Side-chain edits in an antibody Fv modelled against a bacterial molybdopterin synthase sulfur carrier subunit

A binder at this site on the bacterial molybdopterin synthase sulfur carrier subunit has to cover exposed aromatic and aliphatic side chains while accommodating the arginines and glutamates around them. All structures and outcomes here reflect how a structure predictor judged the interface, and none was measured at the bench.

Target sequence: MAVAIAVRVRLFARLREVAGTETEALRVPPGSTLAEVYDTLCGKHPALPHRESVRSALNQEFADWSATVAEGDEVAFIPPVSGGLRCATT

Starting Fv: VH: EVQLVESGGGLVQPGRSLTLSCGASGFTVSDHAMHWVRQAPGKGLEWVSGIYPYGDRTGYADSVKGRFIISRDNAKNSLYLHMRSLTAEDTALYYCAKIALFPSPSDGNKDYWGQGTLVTVSS VL: QSVLTQPPSVSAAPGQKVAISCSGSTSDDDDFLVSWYQQFPGTAPKLLLYDNDKRPSGIPDRFSGSKSGTSATLGITGLQTGDEAVYFCSTVDSTTELILFGGGTKLTVL

Modelled complex:
Amino acid sequence: MAVAIAVRVRLFARLREVAGTETEALRVPPGSTLAEVYDTLCGKHPALPHRESVRSALNQEFADWSATVAEGDEVAFIPPVSGGLRCATT
Amino acid sequence: EVQLVESGGGLVQPGRSLTLSCGASGFTVSDHAMHWVRQAPGKGLEWVSGIYPYGDRTGYADSVKGRFIISRDNAKNSLYLHMRSLTAEDTALYYCAKIALFPSPSDGNKDYWGQGTLVTVSS
Amino acid sequence: QSVLTQPPSVSAAPGQKVAISCSGSTSDDDDFLVSWYQQFPGTAPKLLLYDNDKRPSGIPDRFSGSKSGTSATLGITGLQTGDEAVYFCSTVDSTTELILFGGGTKLTVL
Repeated sequence: MAVAIAVRVRLFARLREVAGTETEALRVPPGSTLAEVYDTLCGKHPALPHRESVRSALNQEFADWSATVAEGDEVAFIPPVSGGLRCATT
Repeated sequence: EVQLVESGGGLVQPGRSLTLSCGASGFTVSDHAMHWVRQAPGKGLEWVSGIYPYGDRTGYADSVKGRFIISRDNAKNSLYLHMRSLTAEDTALYYCAKIALFPSPSDGNKDYWGQGTLVTVSS
Repeated sequence: QSVLTQPPSVSAAPGQKVAISCSGSTSDDDDFLVSWYQQFPGTAPKLLLYDNDKRPSGIPDRFSGSKSGTSATLGITGLQTGDEAVYFCSTVDSTTELILFGGGTKLTVL
């Protein structure tokens, strides 16, 4: 019987528009990675792009997709800023 | 309540070294990304360097890479900028700053800036 | 190259309005988050707007922001002589993780 942890997800720019919200509270298994948080979010918002066209951040710092989250963490997902084309737009 | 106080600026000859300090109160420096931003007299803001809590990751502007080293001392709750091989182009007011990557309405994610310490590089 | 371009100066009379542009070198499909800073002479920069158009507590609503494609705009209405300052746009380049500042726009209120 796993006790889920709560994280606060912030979505920016195009991701905010696609999901229809700037923020989302998620409950995820303990030990979840940023990748698994995003996958959970994609289950709720299937129009979100694949992770390769998204940057992730944990508690105000850009972080690798393998970084683990803890209870009460703030997670942010943003599209790339610099000059590249988005690879997974709808 | 949050306070950032820079020190260590002054007049220095080209080619010399200087270390800037930033003492922080009201928050724990090691929990946050911390930055040095400089402003040459009459000019704009230039991000110089940052240090991030996870993994002690550091970043540098191209103009200072290889010459400047950012560091922190968790016991003293302080941030440092070690500057070597100074040139006239390094003359500026140097700010210590806590810059939120994603500012928010909550008080915990606001930007905080010191008042700066002046470095003048001149023969 | 990632550069934020601002006009070097703008001016307007008290009570009028002004717009200050900030242009990035990105494609039309790219999104970026722009912050705006206000700096009075002899003081540290102050965060004025974030997330393109959001105001921190204590910033009056006559300061507004907008973004269209690769361009962001700071709008100031009801200009006061106390608004005379330098205004900087800023963004975080999510690829390089560097912070970028525009060159700054000096606002003169005459």

Binder residues carry H: or L: for the heavy or light chain, and target residues have no prefix. Numbering is sequential along each chain and follows no antibody scheme. In the starting model, the first lead, CDR-H3 lay across Phe12, Gln60 and Phe62, CDR-H2 faced Glu61, and the light chain reached from Arg16 to Arg55.

The first variant combined H:Phe102 to Tyr, L:Ser27 to Arg and L:Asp93 to Thr, and it ranked lower than the start. H:Phe102, in CDR-H3, had rested against Phe12, Ala57, Gln60, Ala76 and Ile78, whereas neither light-chain position had a steady partner. The variant could not be placed reliably. A hydroxyl may be awkward in that largely nonpolar patch, but the edits were not separated.

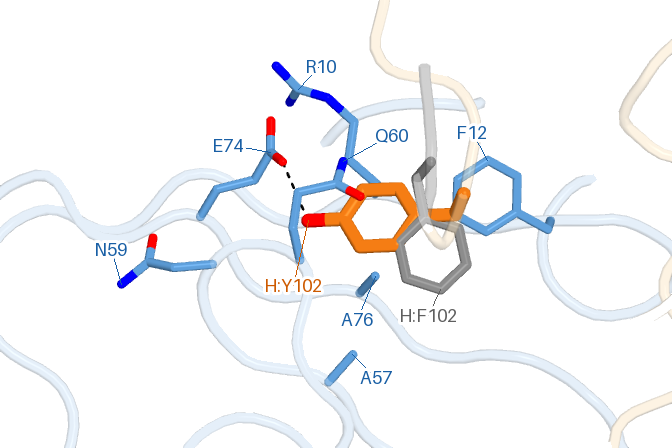
H:Phe102 to Tyr near Phe12, Ala57, Gln60 and Ala76, with the old side chain gray, the new one orange and target residues blue. Each close-up shows one of several predicted models, with close polar atoms joined by dashes; the text goes by what most predictions agree on, which may be fewer bonds.

H:Leu101 to His, H:Phe102 to Pro and L:Phe32 to Trp together gave a large predicted loss. H:Leu101 had lain along Gln60, Glu61 and Phe62, and both heavy-chain residues had made backbone hydrogen bonds to Gln60. L:Phe32 had no regular contact. No dependable pose emerged. Proline lacks an amide hydrogen and restricts the backbone, so it may have disturbed this stretch of CDR-H3.

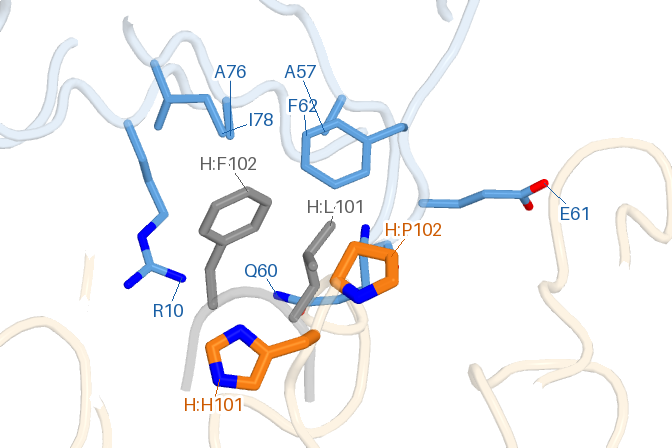
H:Phe102 to Pro and H:Leu101 to His, laid onto the earlier pose, near Gln60, Glu61, Phe62 and Ile78.

With L:Asp51 to Phe alone, predicted binding was reduced. This CDR-L2 aspartate had touched Phe12 and formed a salt bridge with Arg16, although it also sat near the like-charged Glu22. The variant's placement was uncertain, but pairing with arginine was probably worth more than an extra ring beside Phe12.

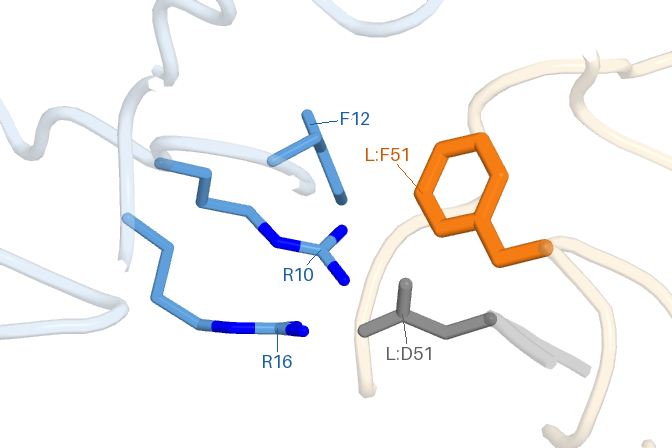
L:Asp51 to Phe with Arg10, Phe12 and Arg16.

A variant carrying H:Leu101 to Tyr and L:Asp93 to Glu was far inferior by the score. The leucine had packed against Phe62 and its neighbours, while L:Asp93, in CDR-L3, had no stable contact. Crowding by the larger tyrosine is plausible, but the model was too uncertain to show it.

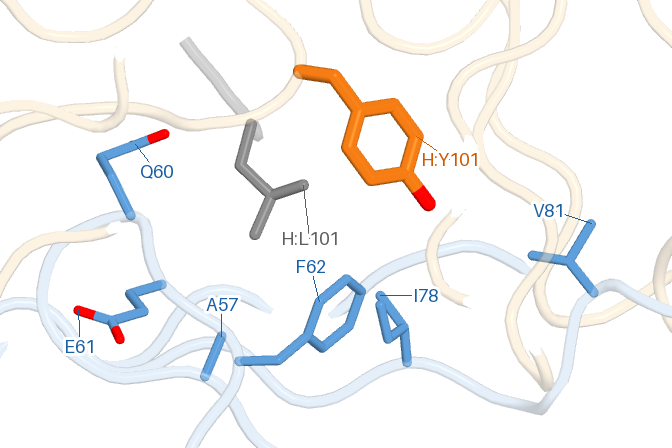
H:Leu101 to Tyr, laid onto the earlier pose, near Gln60, Glu61 and Phe62.

L:Ser27 to Gln with L:Glu97 to Tyr ranked much lower and yielded no trustworthy pose. L:Ser27 had not engaged the target, but L:Glu97, in CDR-L3, had paired with Arg55 while lying against Phe62. Tyrosine cannot supply that negative charge, which makes it the likelier cause.

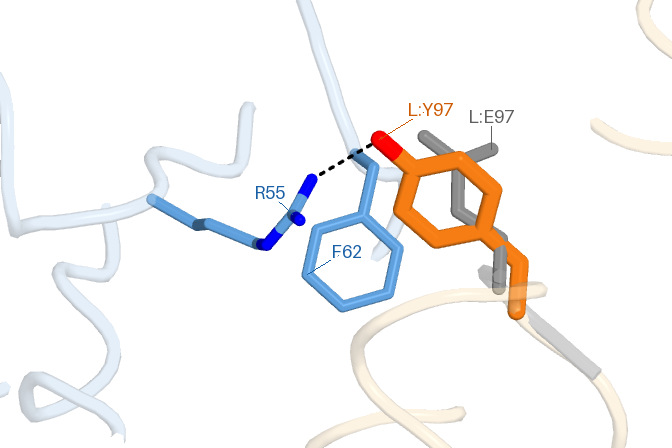
L:Glu97 to Tyr with Arg55 and Phe62.

The single edit H:Phe102 to Ile produced a predicted gain, and this variant became the current lead. Isoleucine kept the packing on Phe12, Ala57, Gln60 and Ile78 and the backbone hydrogen bonding to Gln60. It added Phe62 but gave up Ala76 and the bond to Arg10. The pose shifted: H:Tyr54 now met Leu58 and packed on Glu61 in place of hydrogen bonding to it, while H:Tyr52 and H:Arg57 lost their contacts with Glu61. A compact, branched side chain apparently suited the space between Phe12 and Phe62 better than a ring.

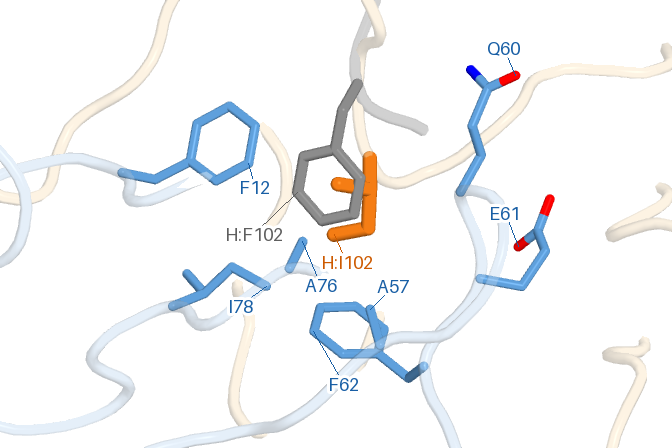
H:Phe102 to Ile among Phe12, Ala57, Gln60, Phe62 and Ile78.

Predicted binding was sharply reduced by H:Ala33 to Ile. The CDR-H1 alanine had only grazed Glu61, and the variant had no well-defined position on the target. With the neighbouring residues as they stood, there may have been too little room for isoleucine.

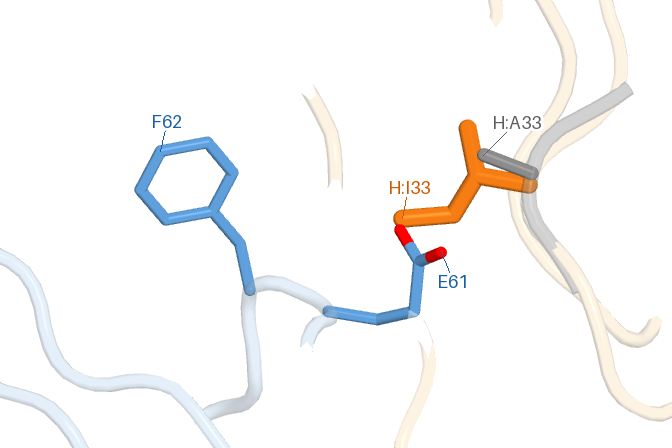
H:Ala33 to Ile, laid onto the earlier pose, with Glu61 and Phe62.

Combining H:Ala33 to Ile with L:Leu33 to Ile and L:Val34 to Ile was inferior to the current lead by the score. In CDR-L1, L:Leu33 had rested on Phe12 and L:Val34 had no lasting contact. The pose was again unreliable, and the heavy-chain edit may have been enough to account for the loss.

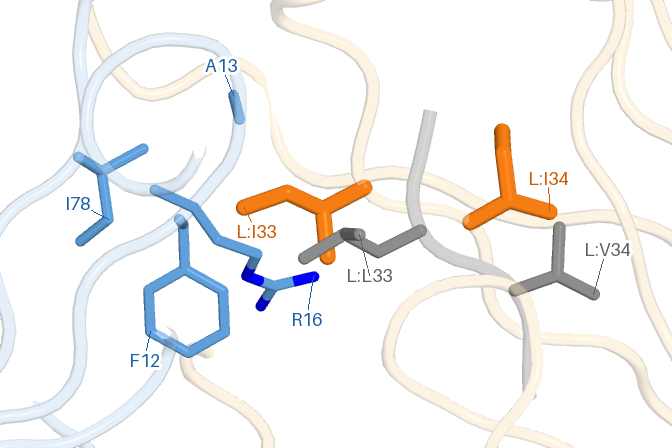
L:Leu33 to Ile and L:Val34 to Ile near Phe12, Ala13, Arg16 and Ile78.

H:Ser104 to Arg, in CDR-H3, ranked lower. Serine had touched Gln60 and hydrogen bonded to Glu74, and arginine turned the latter contact into a salt bridge. However, H:Pro103 and L:Asp51 came away from Phe12, and L:Asp51 lost Arg16. The new ion pair seems not to have repaid the disturbance around Phe12.

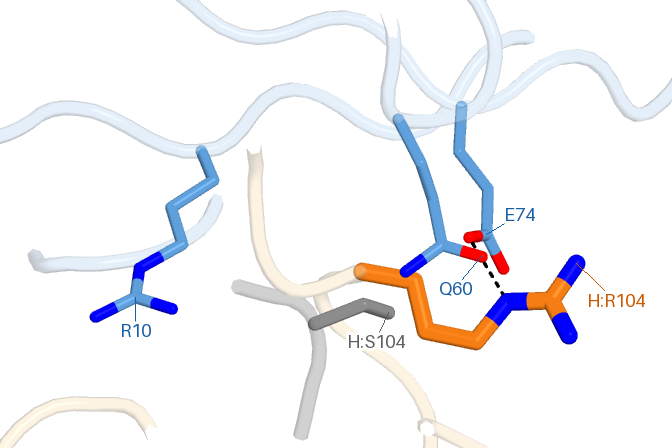
H:Ser104 to Arg with Arg10, Gln60 and Glu74.

A predicted loss followed from H:Leu101 to His, H:Ser104 to Asp and L:Val92 to Thr. Histidine kept the leucine's contact with Phe62 and added hydrogen bonds to Gln60 and Glu61, and threonine in CDR-L3 sat more firmly on Phe62 than valine had. Aspartate, though, put a negative charge beside Glu74. L:Asp51 gained a salt bridge with Arg10, but it and H:Pro103 left Phe12, and H:Ala100 left Gln60. Repulsion and lost packing may have outweighed the added polar contacts.

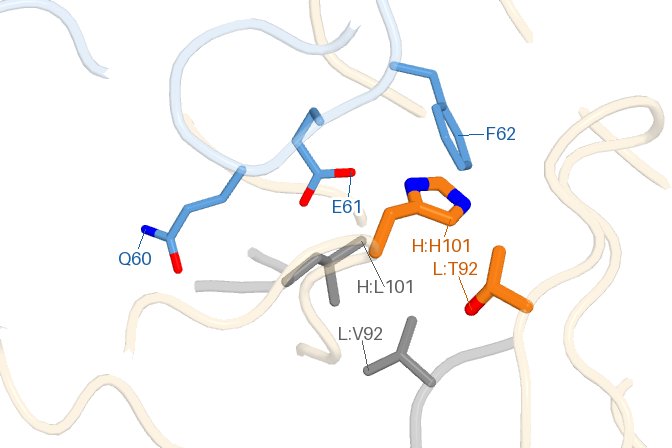
H:Leu101 to His and L:Val92 to Thr with Gln60, Glu61 and Phe62.

Predicted binding was essentially unchanged by H:Pro53 to Lys together with L:Leu33 to Ile. The CDR-H2 lysine packed on Glu61 as proline had and added a backbone hydrogen bond to it, while isoleucine kept the contact with Phe12. H:Tyr54 lost its bond to the Leu58 backbone and its packing on Ala63, perhaps cancelling any benefit. Neither edit was adopted at this step.

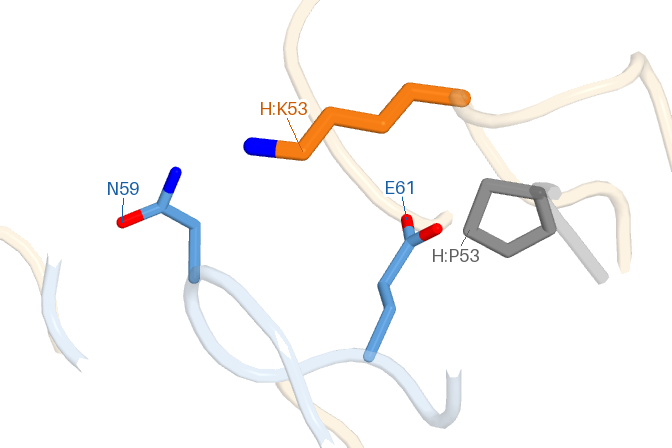
H:Pro53 to Lys with Asn59 and Glu61.

L:Leu33 to Ile with L:Leu98 to Arg was superior by the score, and both edits passed into the current lead. L:Ile33 still lay on Phe12, and position L:98, in CDR-L3, had no steady partner before or after. L:Asp51 exchanged Arg16 for Arg10 and left Phe12, while L:Lys54 no longer sat near the like-charged Arg16. That relief may have helped, but the contacts did not clearly explain the gain or assign it to either edit.

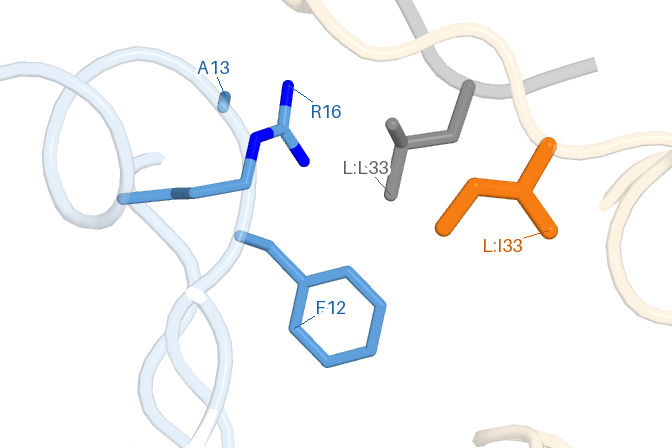
L:Leu33 to Ile with Phe12, Ala13 and Arg16.

The pair L:Asp30 to Glu and L:Asn52 to Asp ranked lower. The longer acid in CDR-L1 turned a glancing contact with Arg14 into a salt bridge, and the new acid in CDR-L2 paired with Arg16. The pose moved, bringing L:Asp31 to Arg14 and H:Ile102 back to Ala57, but breaking hydrogen bonds from H:Ser106 to Glu74 and from H:Asn109 to Gln60. Pairing with these helix arginines may have come at the expense of CDR-H3.

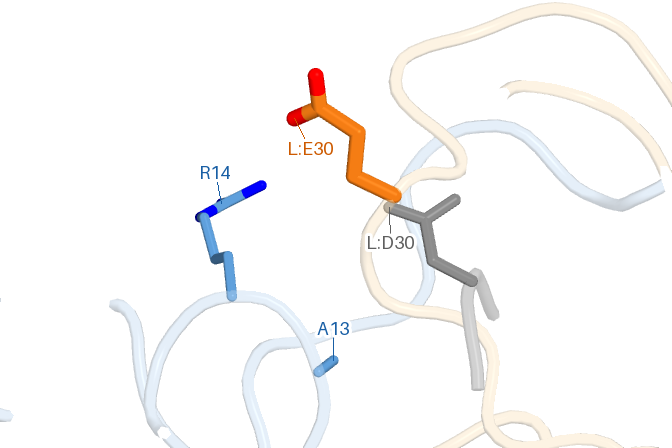
L:Asp30 to Glu with Ala13 and Arg14.

On its own, L:Val34 to Ile gave a predicted loss. Neither side chain engaged the target steadily. L:Asp31 gained a salt bridge with Arg14 and H:Ile102 touched Ala57, so the contacts offered no explanation. An effect on packing within the Fv is possible.

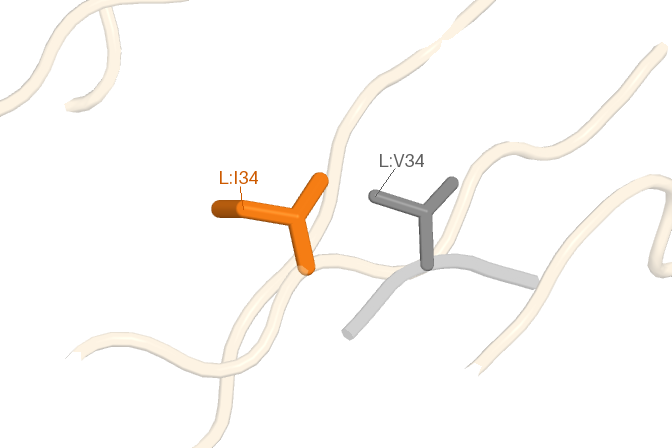
L:Val34 to Ile, with no target residue close enough to be drawn.

H:Ala33 to Pro, H:Arg57 to Asn and L:Ser94 to Met were together far inferior by the score. Proline packed on Glu61, and methionine in CDR-L3 added Ile78 to the serine's contact with Phe62 but lost the backbone hydrogen bond to Arg55. Asparagine in CDR-H2 removed a repulsion with Arg55, along with a bond to the Phe62 backbone. Elsewhere, H:Tyr54 lost its bond to Leu58, and H:Pro103 lost Arg10 and Phe12. The extra packing apparently could not replace these anchors.

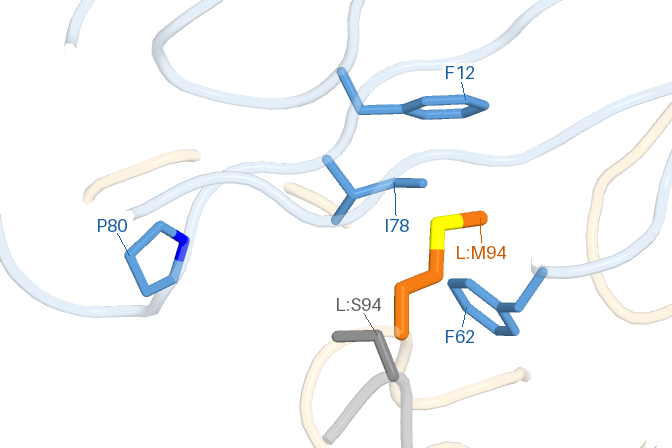
L:Ser94 to Met with Phe12, Phe62, Ile78 and Pro80.

A large predicted loss accompanied H:Ile102 to Tyr with L:Asp51 to Tyr. The edits removed the aliphatic side chain between Phe12 and Phe62 and the acid then paired with Arg10, and no credible pose was found. This agreed with the earlier variants that introduced aromatic residues at these positions, though either edit could have dominated.

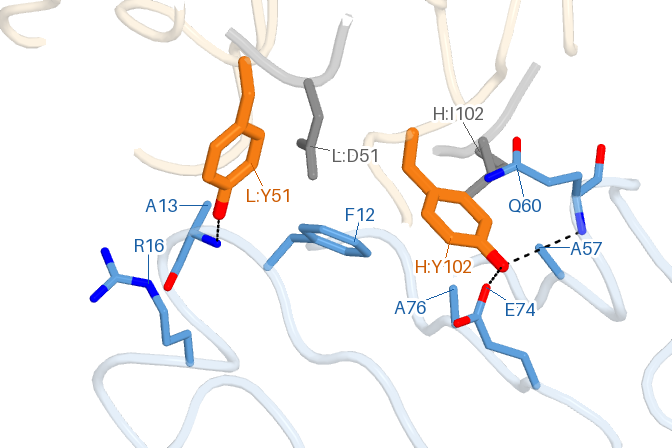
H:Ile102 to Tyr and L:Asp51 to Tyr near Phe12, Arg16, Ala57 and Gln60.

H:Pro53 to Lys alone ranked lower than the current lead. Lysine packed on Glu61, as proline had, with neither a salt bridge nor the hydrogen bond seen earlier. L:Asp30 gained Arg14 and L:Val92 gained Phe62, leaving the loss unexplained by contacts. Proline's rigidity may have been given up for no return.

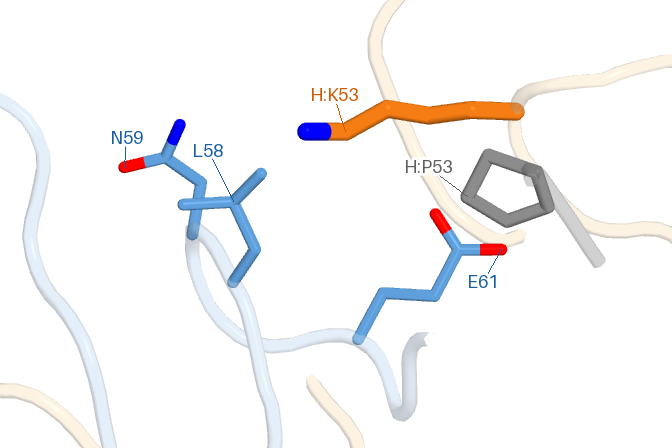
H:Pro53 to Lys with Leu58, Asn59 and Glu61.

With H:Ala33 to Ile, H:Pro53 to Lys and H:Tyr54 to Arg, predicted binding was improved, and all three edits were kept. H:Ile33 packed on Glu61, and H:Lys53 hydrogen bonded to the Asn59 backbone and, through a backbone contact, to Glu61. H:Arg54 had no steady partner, abandoning the tyrosine's contacts with Leu58, Glu61 and Ala63. H:Tyr52 now lay on Glu61 and bonded to the Phe62 backbone, which H:Arg57 released. H:Ile102 regained Ala57, while H:Ala100 and H:Leu101 lost contacts with Gln60. Since the first two edits had each ranked lower alone, removing the tyrosine may have let these loops resettle around Glu61, although that edit was never tested separately.

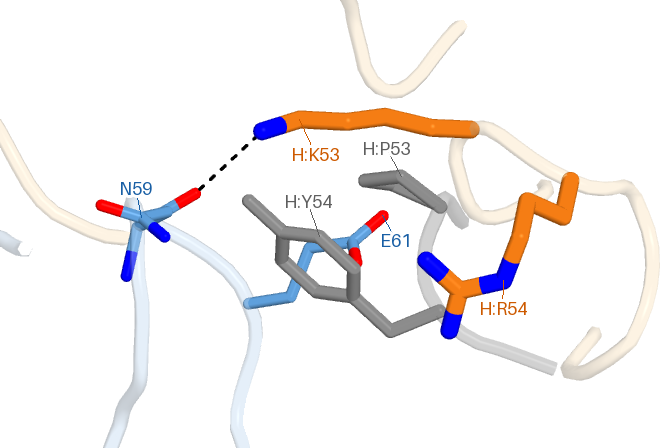
H:Tyr54 to Arg and H:Pro53 to Lys with Asn59 and Glu61, the old binder laid onto the new pose.

This variant was the best overall. It ranked far higher than the start and had a confidently predicted interface, carrying H:Ile33, H:Lys53, H:Arg54, H:Ile102, L:Ile33 and L:Arg98.

Final Fv: VH: EVQLVESGGGLVQPGRSLTLSCGASGFTVSDHIMHWVRQAPGKGLEWVSGIYKRGDRTGYADSVKGRFIISRDNAKNSLYLHMRSLTAEDTALYYCAKIALIPSPSDGNKDYWGQGTLVTVSS VL: QSVLTQPPSVSAAPGQKVAISCSGSTSDDDDFIVSWYQQFPGTAPKLLLYDNDKRPSGIPDRFSGSKSGTSATLGITGLQTGDEAVYFCSTVDSTTERILFGGGTKLTVL

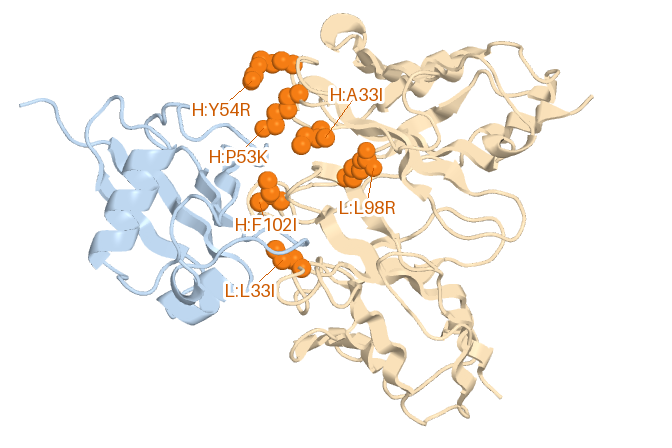
The final complex, with the target pale blue, the binder pale orange and side chains that differ from the start as orange spheres.

Overall, the predictions favored a compact hydrophobic side chain at H:102, with isoleucine reaching Phe12, Ala57, Phe62 and Ile78 and holding a backbone hydrogen bond to Gln60. Around it they favored H:Leu101 on Phe62, H:Pro103 and an aliphatic L:33 on Phe12, and small polar serines at H:104 and L:94 for Glu74 and Arg55. Acids at L:51 and L:97 suited the target's arginines, Arg16 or Arg10 for the former and Arg55 for the latter. Near Glu61, H:Ile33, H:Lys53 and H:Arg54 were favored as a set, supported by H:Tyr52. The predictions argued against aromatic replacements at H:101, H:102, L:51 and L:97, charge at H:104 and isoleucine at L:34, although several of these were tried only in combination. They also disfavored adding salt bridges at the cost of packing on Phe12 or the hydrogen bonds of CDR-H3.